Editing an antibody Fv against an excisionase family DNA binding protein

The starting design is an antibody Fv modelled against an excisionase family DNA binding protein from Actinomycetes. Every structure and binding outcome here is computed, and none is measured.

Target sequence: MRQSTLGIDDLRRLRSLVITRQEAAEALGVDPRTITVGIEDGTIPSVKIGRRVVIPREKFLARFADDTTAD

Starting design: VH: QVQLVQSGAEVKKPGSSVKVSCKASGYTFTEYLIHWVRQAPGQGLEWMGIILPADGTTYYNQRFKGRVTITADESTSTAYMELSSLRSEDTAVYYCARSDFYTDILQYWGQGTLVTVSS VL: DIVMTQTPLSLSVTPGQPASISCRSSQSLLDDDGDNWLHWYLQKPGQSPQLLIYKASNRASGVPDRFSGSGSGTDFTLKISRVEAEDVGVYYCMQNEEYPHTFGQGTKLEIK

Predicted structure:
Amino acid sequence: MRQSTLGIDDLRRLRSLVITRQEAAEALGVDPRTITVGIEDGTIPSVKIGRRVVIPREKFLARFADDTTAD
Amino acid sequence: QVQLVQSGAEVKKPGSSVKVSCKASGYTFTEYLIHWVRQAPGQGLEWMGIILPADGTTYYNQRFKGRVTITADESTSTAYMELSSLRSEDTAVYYCARSDFYTDILQYWGQGTLVTVSS
Amino acid sequence: DIVMTQTPLSLSVTPGQPASISCRSSQSLLDDDGDNWLHWYLQKPGQSPQLLIYKASNRASGVPDRFSGSGSGTDFTLKISRVEAEDVGVYYCMQNEEYPHTFGQGTKLEIK
Repeated sequence: MRQSTLGIDDLRRLRSLVITRQEAAEALGVDPRTITVGIEDGTIPSVKIGRRVVIPREKFLARFADDTTAD
Repeated sequence: QVQLVQSGAEVKKPGSSVKVSCKASGYTFTEYLIHWVRQAPGQGLEWMGIILPADGTTYYNQRFKGRVTITADESTSTAYMELSSLRSEDTAVYYCARSDFYTDILQYWGQGTLVTVSS
Repeated sequence: DIVMTQTPLSLSVTPGQPASISCRSSQSLLDDDGDNWLHWYLQKPGQSPQLLIYKASNRASGVPDRFSGSGSGTDFTLKISRVEAEDVGVYYCMQNEEYPHTFGQGTKLEIK
């Protein structure tokens, strides 16, 4: 039972400096496979931490958020 | 064994800057987060900001209004916190602390660095 | 910013007696998965802070079972069932539900 779908402005309220592919997909309104493709071609910022690939929240917001959302 | 070793105490004049280092050992530096927390004499703890060393992504407490800069050098496994335009109320012990990115819980702390700002 | 309010700010306890520290947050720290992003730290005299309790109720490694945490949402409690001399120091609650992370003012525990 989901309370709500994450929007891009909701990402600033998340408690982590990184976000998951699922969170990014929800914020952009796309399928997670689209996020995976964007990571592979460099359109979505990513960083490898150990064996995992994560999405730095602030870089993601800078690229995809509206120009005045944070202030 | 996870260890965070900070640079030594500093005495600074108002208006100057200080850069405190935090050398990490006992783990893969780029796999964890580094926070900076300060404590004025006889006062509580104040969170200053965080860095993801793997790519340099940061988030700062707005109370410092752009005076704080946090950086990391992967080649030396060292994080840095620079505080500019120092005031007497910036006199404090500055701590670095490590967390994982899943929980962001500050489990390992450096020994602290006293920065004294006086004329 | 989430404001964290501790009570009392100072506590003097006879050895062997219980102690209780309250922490209230200005916003809920309970996430959708049922976790409370509230943590307790002890700073012993002359030392760095050390983690005691994470996510409201989980003892960190090496922490004696006389320490327990409880609460949810906006109201949290740290209890020490029988205070010992080594428990002296300042206790802080801390939230990491959102940035900036914030601490309570601290509660100084002294032995009477």

Binder residues carry H: (heavy chain) or L: (light chain), and target residues have no prefix. Numbering is sequential along each chain.

In CDR-H1, H:E31 rests against I49. In CDR-H2, H:I50 meets L17, H:T57 lies against L17, P56 and E58, and H:Y59 touches E58. H:D55 sits among V47, P56 and K59, making a salt bridge and a backbone hydrogen bond with K59. In CDR-H3, H:F101 covers V18, I49 and V54, while H:Y102 reaches R15 and R52. L:W37 leans on R15, and L:Y99 contacts S16, L17 and R57.

What happens when L:N96S shortens a polar side chain in CDR-L3?

Result: The edit is predicted to be neutral, so the start remains the running best. Asparagine and serine both only graze R15. Elsewhere, the heavy chain gains packing with L17, V18 and T20, but H:D55 leaves P56 and the backbone hydrogen bonds to K59 and R15 disappear. These shifts may offset one another.

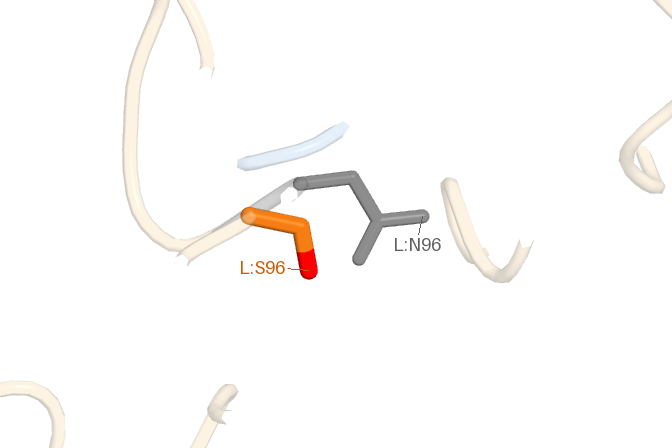
L:N96S, with the old side chain gray and the new one orange; target residues, blue in the close-ups, are too distant to appear here. These views use one predicted model apiece and draw its polar contacts as dashes; the text follows the consensus of the predictions, so the two can differ.

How does a hydrophobic residue at the same position, L:N96I, compare?

Result: This too is predicted to be neutral and is not kept. Isoleucine stays at the fringe of R15, which gains salt bridges with L:D31 and L:E97 but loses its backbone hydrogen bond with H:Y102. The original asparagine appears to contribute little.

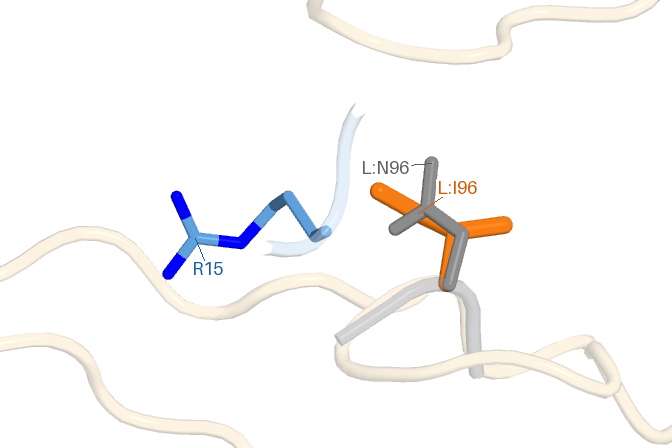
L:N96I beside target R15.

What follows from H:D55W, which puts a large aromatic ring in CDR-H2?

Result: The variant is predicted to be strongly deleterious and is dropped. It cannot be placed reliably on the target, so its contacts are unknown. Tryptophan cannot supply aspartate's salt bridge to K59, and its bulk may also fit poorly beside V47 and P56.

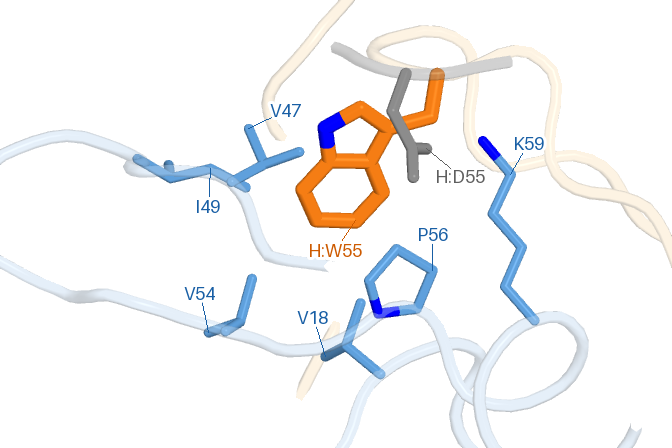
H:D55W with nearby target residues, including V47, P56 and K59.

How does tryptophan fare one position earlier, as H:A54W?

Result: A strongly deleterious effect is predicted, and the start stands. Alanine only brushes V47, and the variant has no dependable binding arrangement. One possible reading is that a lightly touching residue need not have room around it for an indole ring.

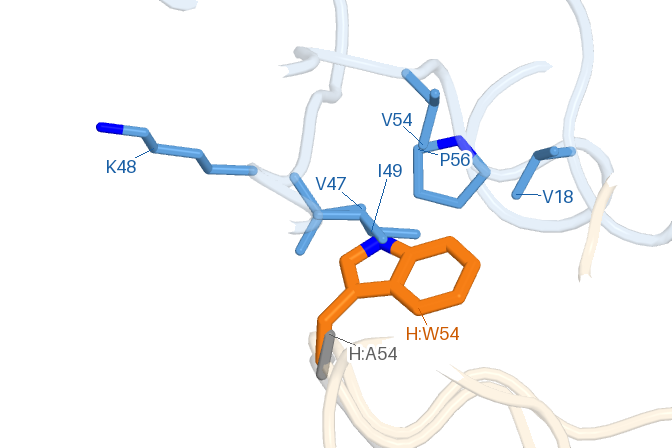
H:A54W overlaid on the earlier design's pose, near target V47, K48 and I49.

What is the joint effect of H:T30I and H:L33Q in CDR-H1 and L:Y99W in CDR-L3?

Result: Together they are predicted to be strongly deleterious, and none is kept. Beforehand, H:T30 grazes I49, H:L33 grazes L17, and L:Y99 lies against S16 and R57 while hydrogen bonding to the L17 backbone. Afterwards, the placement is uncertain. Losing the tyrosine hydroxyl or putting a polar group beside L17 could matter, but the edits cannot be judged separately.

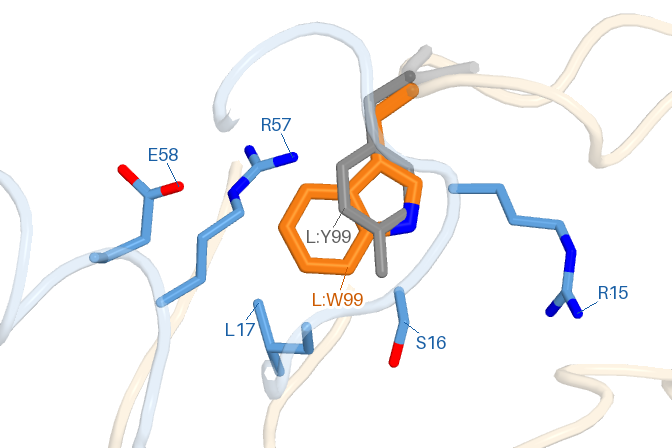
L:Y99W overlaid on the earlier design's pose, near target S16, L17 and R57.

What about H:I50T and H:D55F in CDR-H2, combined with L:D32I in CDR-L1?

Result: This set is predicted to be strongly deleterious and is discarded. No trustworthy complex emerges. The edits shrink the side chain against L17, remove the charge paired with K59 and replace a residue that only skims Q3. Losing H:D55 is a plausible cause, though it is not isolated here.

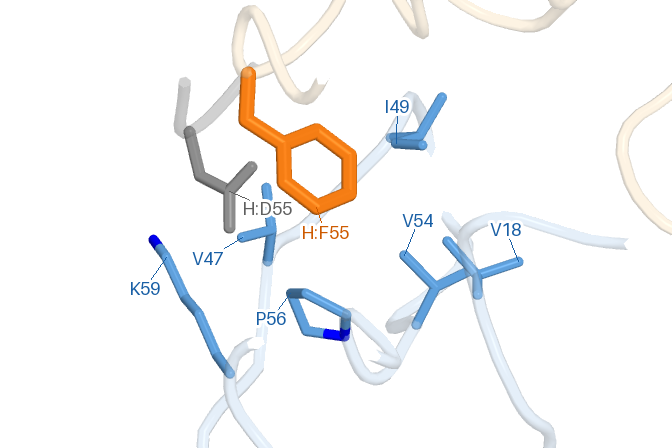
H:D55F with target residues including V47, P56 and K59.

How does CDR-H2 respond to H:L52I, H:D55L and H:Y59F together?

Result: The predicted effect is strongly deleterious, leaving the running best unchanged. Originally H:L52 lightly touches L17, V18, V47 and I49, H:D55 pairs with K59, and H:Y59 rests on E58. The variant's contacts cannot be assigned. Leucine resembles aspartate in shape but lacks its charge, which may matter, although either accompanying edit could contribute.

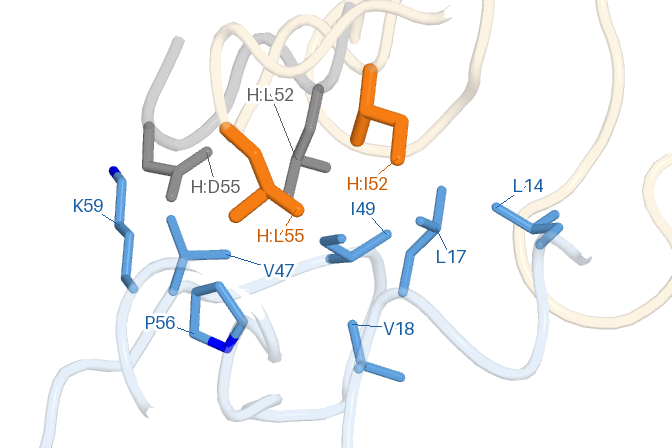
H:D55L and H:L52I with target residues including L17, V47, I49 and K59.

What does the framework edit L:W37Y do?

Result: It is predicted to be beneficial, and the variant becomes the running best. Tryptophan simply lies against R15, whereas tyrosine keeps that contact and adds a hydrogen bond. A ring bearing a hydroxyl probably suits arginine, which offers both a flat surface and hydrogen bond donors. The gain comes despite H:F101 and L:Y99 losing their contacts with S16.

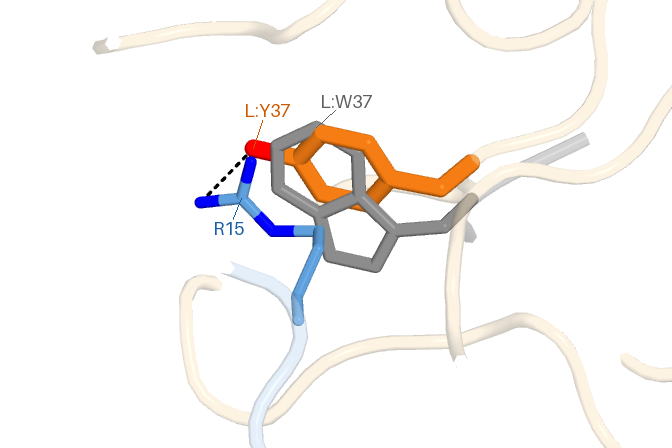
L:W37Y beside target R15.

With L:Y37 in place, what comes of enlarging a CDR-H2 side chain through H:L52F?

Result: The edit is predicted to be strongly deleterious, so leucine stays. In the running best, H:L52 rests against I49, but with phenylalanine the binder finds no convincing position. This hydrophobic patch may accommodate leucine more readily than a rigid, wider ring.

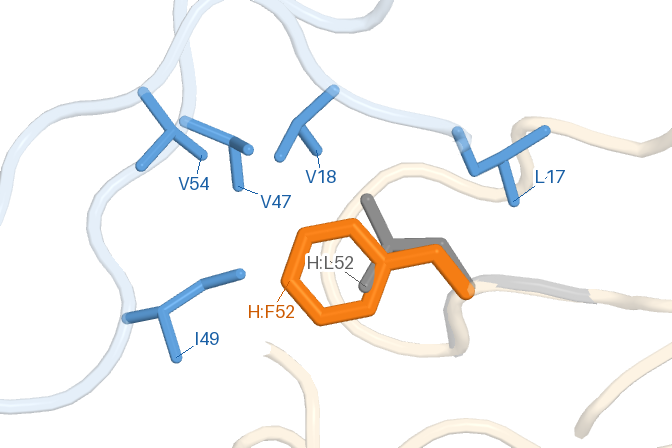
H:L52F overlaid on the earlier design's pose, near target V18, V47 and I49.

What if H:Y102R brings a positive charge into CDR-H3?

Result: A beneficial effect is predicted, and the edit joins L:W37Y in the running best. Tyrosine and arginine both make a backbone hydrogen bond with R15. Arginine also comes close to R52, where like charges would ordinarily repel, so the contacts do not explain the improvement.

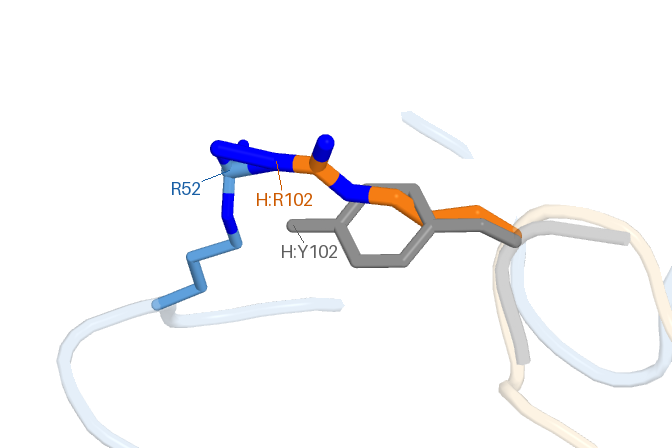
H:Y102R beside target R52.

How does an aromatic ring in CDR-H1, H:L33F, affect the design?

Result: It is predicted to be deleterious and is left out. Leucine scarcely reaches L17, while phenylalanine presses against L17 and V18. H:E31 also gains contact with I49 and a hydrogen bond to the G50 backbone. These additions leave the decline unexplained, a reminder that more contact need not mean better predicted binding.

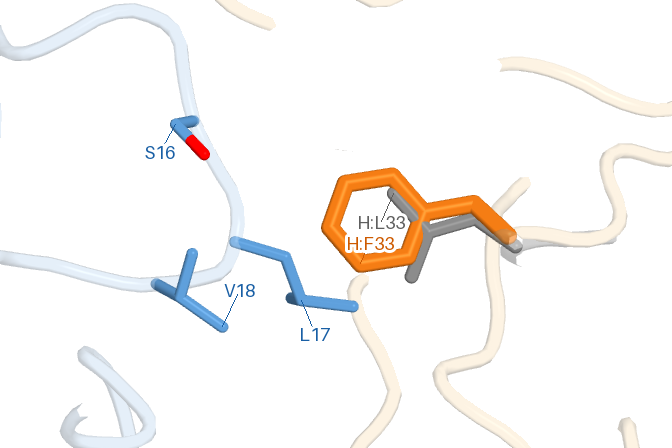
H:L33F with target S16, L17 and V18.

What happens with a small, branched side chain in CDR-H2, H:D55V?

Result: Valine is predicted to be strongly deleterious, and aspartate is retained. The fit against V47, P56 and K59 gives way to an uncertain placement. Since small valine and large tryptophan each fare badly as single edits, the lost pairing with K59 is a likelier explanation than bulk alone.

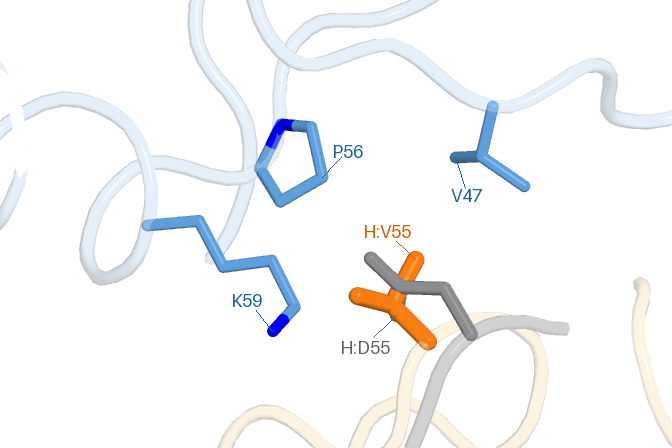
H:D55V with target V47, P56 and K59.

How do the aromatic edits H:L33Y, H:D55W and L:E97Y behave in combination?

Result: The variant is predicted to be strongly deleterious and is set aside. In the running best, H:L33 brushes L17, and L:E97 in CDR-L3 brushes R13 and R15. The new complex is too uncertain to interpret. H:D55W, which removes the salt bridge to K59, is damaging alone in the starting design and could suffice here.

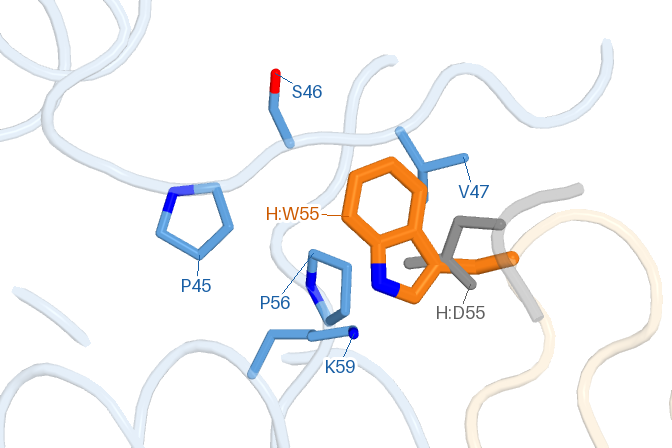
H:D55W with target P45, S46, V47, P56 and K59.

What is the effect of exchanging a CDR-L3 ring for a short amide, L:Y99N?

Result: The exchange is predicted to be deleterious, so tyrosine remains. Tyrosine lies against L17 and R57 and hydrogen bonds to the L17 backbone, whereas asparagine only skims R12, L14, R15 and R57. H:T57 also loses P56, and H:Y59 loses E58. Asparagine is probably too short to do the same job.

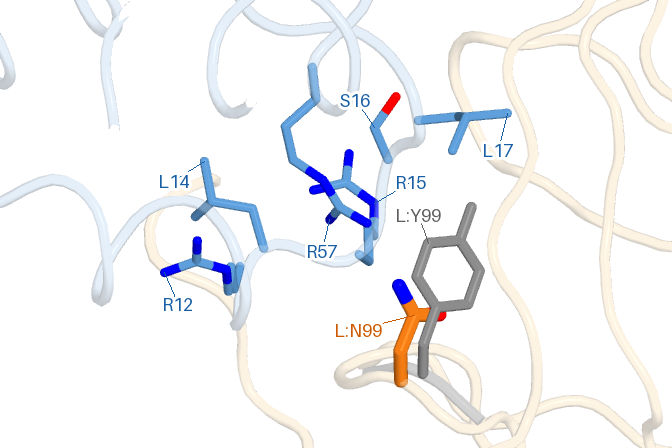
L:Y99N with target residues including R15, L17 and R57.

What follows from combining H:D104T in CDR-H3, L:D31R in CDR-L1 and L:Y37F in the framework?

Result: A strongly deleterious outcome is predicted, and none is carried forward. H:D104 grazes R15 and L:Y37 hydrogen bonds to it, but neither replacement holds a consistent target contact. L:R31 grazes R15 as the aspartate does. H:R102 loses its backbone hydrogen bond with R15, although L:Y99 now touches that residue and H:E31 meets I49. Removing acids and a hydroxyl while adding positive charge probably makes the site less hospitable to R15, but no single edit can be blamed.

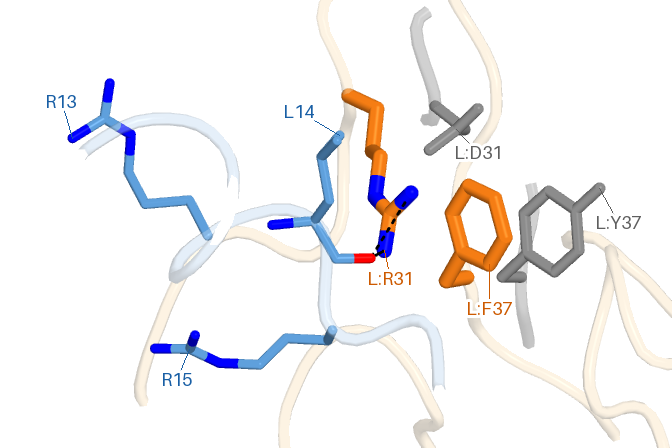
L:D31R and L:Y37F with target R13, L14 and R15.

How does lengthening an amide in CDR-L3, L:N96Q, turn out?

Result: Glutamine is predicted to be deleterious and is not adopted. Where asparagine hardly reaches R15, glutamine rests against it and hydrogen bonds to its backbone. H:E31 gains contact with I49, and H:R102 forms a salt bridge with E23. Meanwhile, H:D55 loses P56 and its backbone hydrogen bond with K59, and H:R102 loses its own with R15. Similar losses accompany the neutral L:N96S, so they do not fully explain the decline.

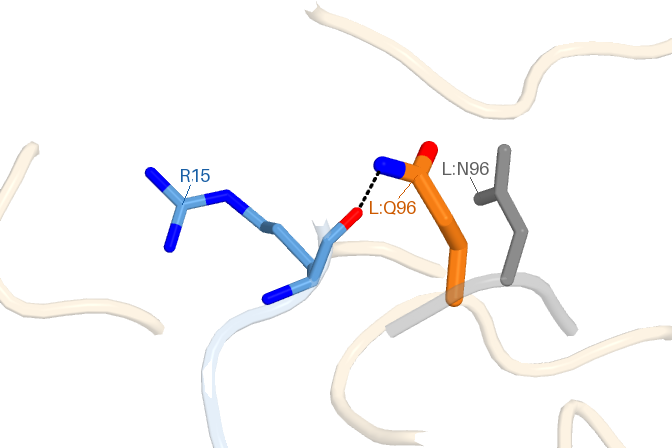
L:N96Q beside target R15.

What do H:F101L and H:R102D in CDR-H3 do alongside L:E97R in CDR-L3?

Result: The combination is predicted to be beneficial and becomes the running best. H:L101 keeps phenylalanine's contacts with V18 and I49 but gives up V54. H:D102 retains the backbone hydrogen bond with R15 and replaces the like-charge approach to R52 with a salt bridge. L:R97 hydrogen bonds to the R13 backbone, where glutamate only brushes R13 and R15. Against I49, H:E31 gains contact and H:L52 loses it. The new polar pairings may help, but the credit belongs to the whole set.

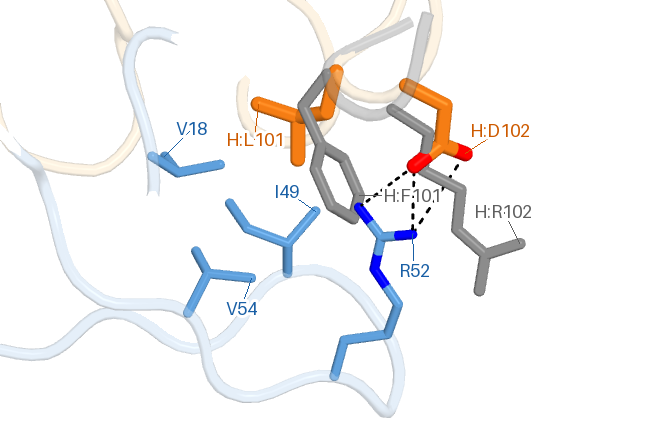
H:F101L and H:R102D with target V18, I49, R52 and V54.

This variant is the best overall, differing from the start by L:W37Y, L:E97R, H:F101L and H:Y102D. It is predicted to be far better than the start, with moderate confidence in the modelled interface.

Final design: VH: QVQLVQSGAEVKKPGSSVKVSCKASGYTFTEYLIHWVRQAPGQGLEWMGIILPADGTTYYNQRFKGRVTITADESTSTAYMELSSLRSEDTAVYYCARSDLDTDILQYWGQGTLVTVSS VL: DIVMTQTPLSLSVTPGQPASISCRSSQSLLDDDGDNYLHWYLQKPGQSPQLLIYKASNRASGVPDRFSGSGSGTDFTLKISRVEAEDVGVYYCMQNREYPHTFGQGTKLEIK

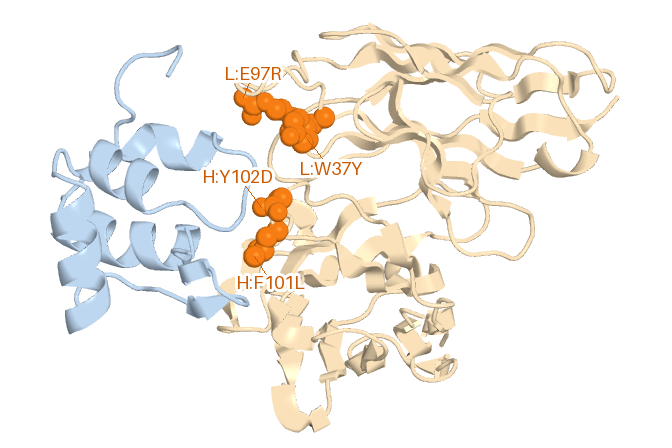
The final complex, with the target pale blue, the binder pale orange and the side chains that differ from the start as orange spheres.

The predictions favor a binder that complements the target's basic residues. The clearest preference is for aspartate at H:55, facing K59. Around R15, they favor tyrosine at L:37, accompanied in the final model by salt bridges from L:D31 and L:D33. Tyrosine at L:99 supplies the reach to span L17 and R57. Aspartate at H:102 near R52, leucine at H:101 and arginine at L:97 are favored as a group, though arginine also improves on tyrosine at H:102, so charge alone does not define that position.

The hydrophobic surface of L17, V18, V47 and I49 appears to suit moderate side chains such as H:I50, H:T57 and H:L101. The predictions argue against aromatic enlargement at H:33, H:52 or H:54, hydrophobic replacement of H:D55, asparagine at L:99 and glutamine at L:96. They also disfavor stripping the acids and hydroxyl together from around R15.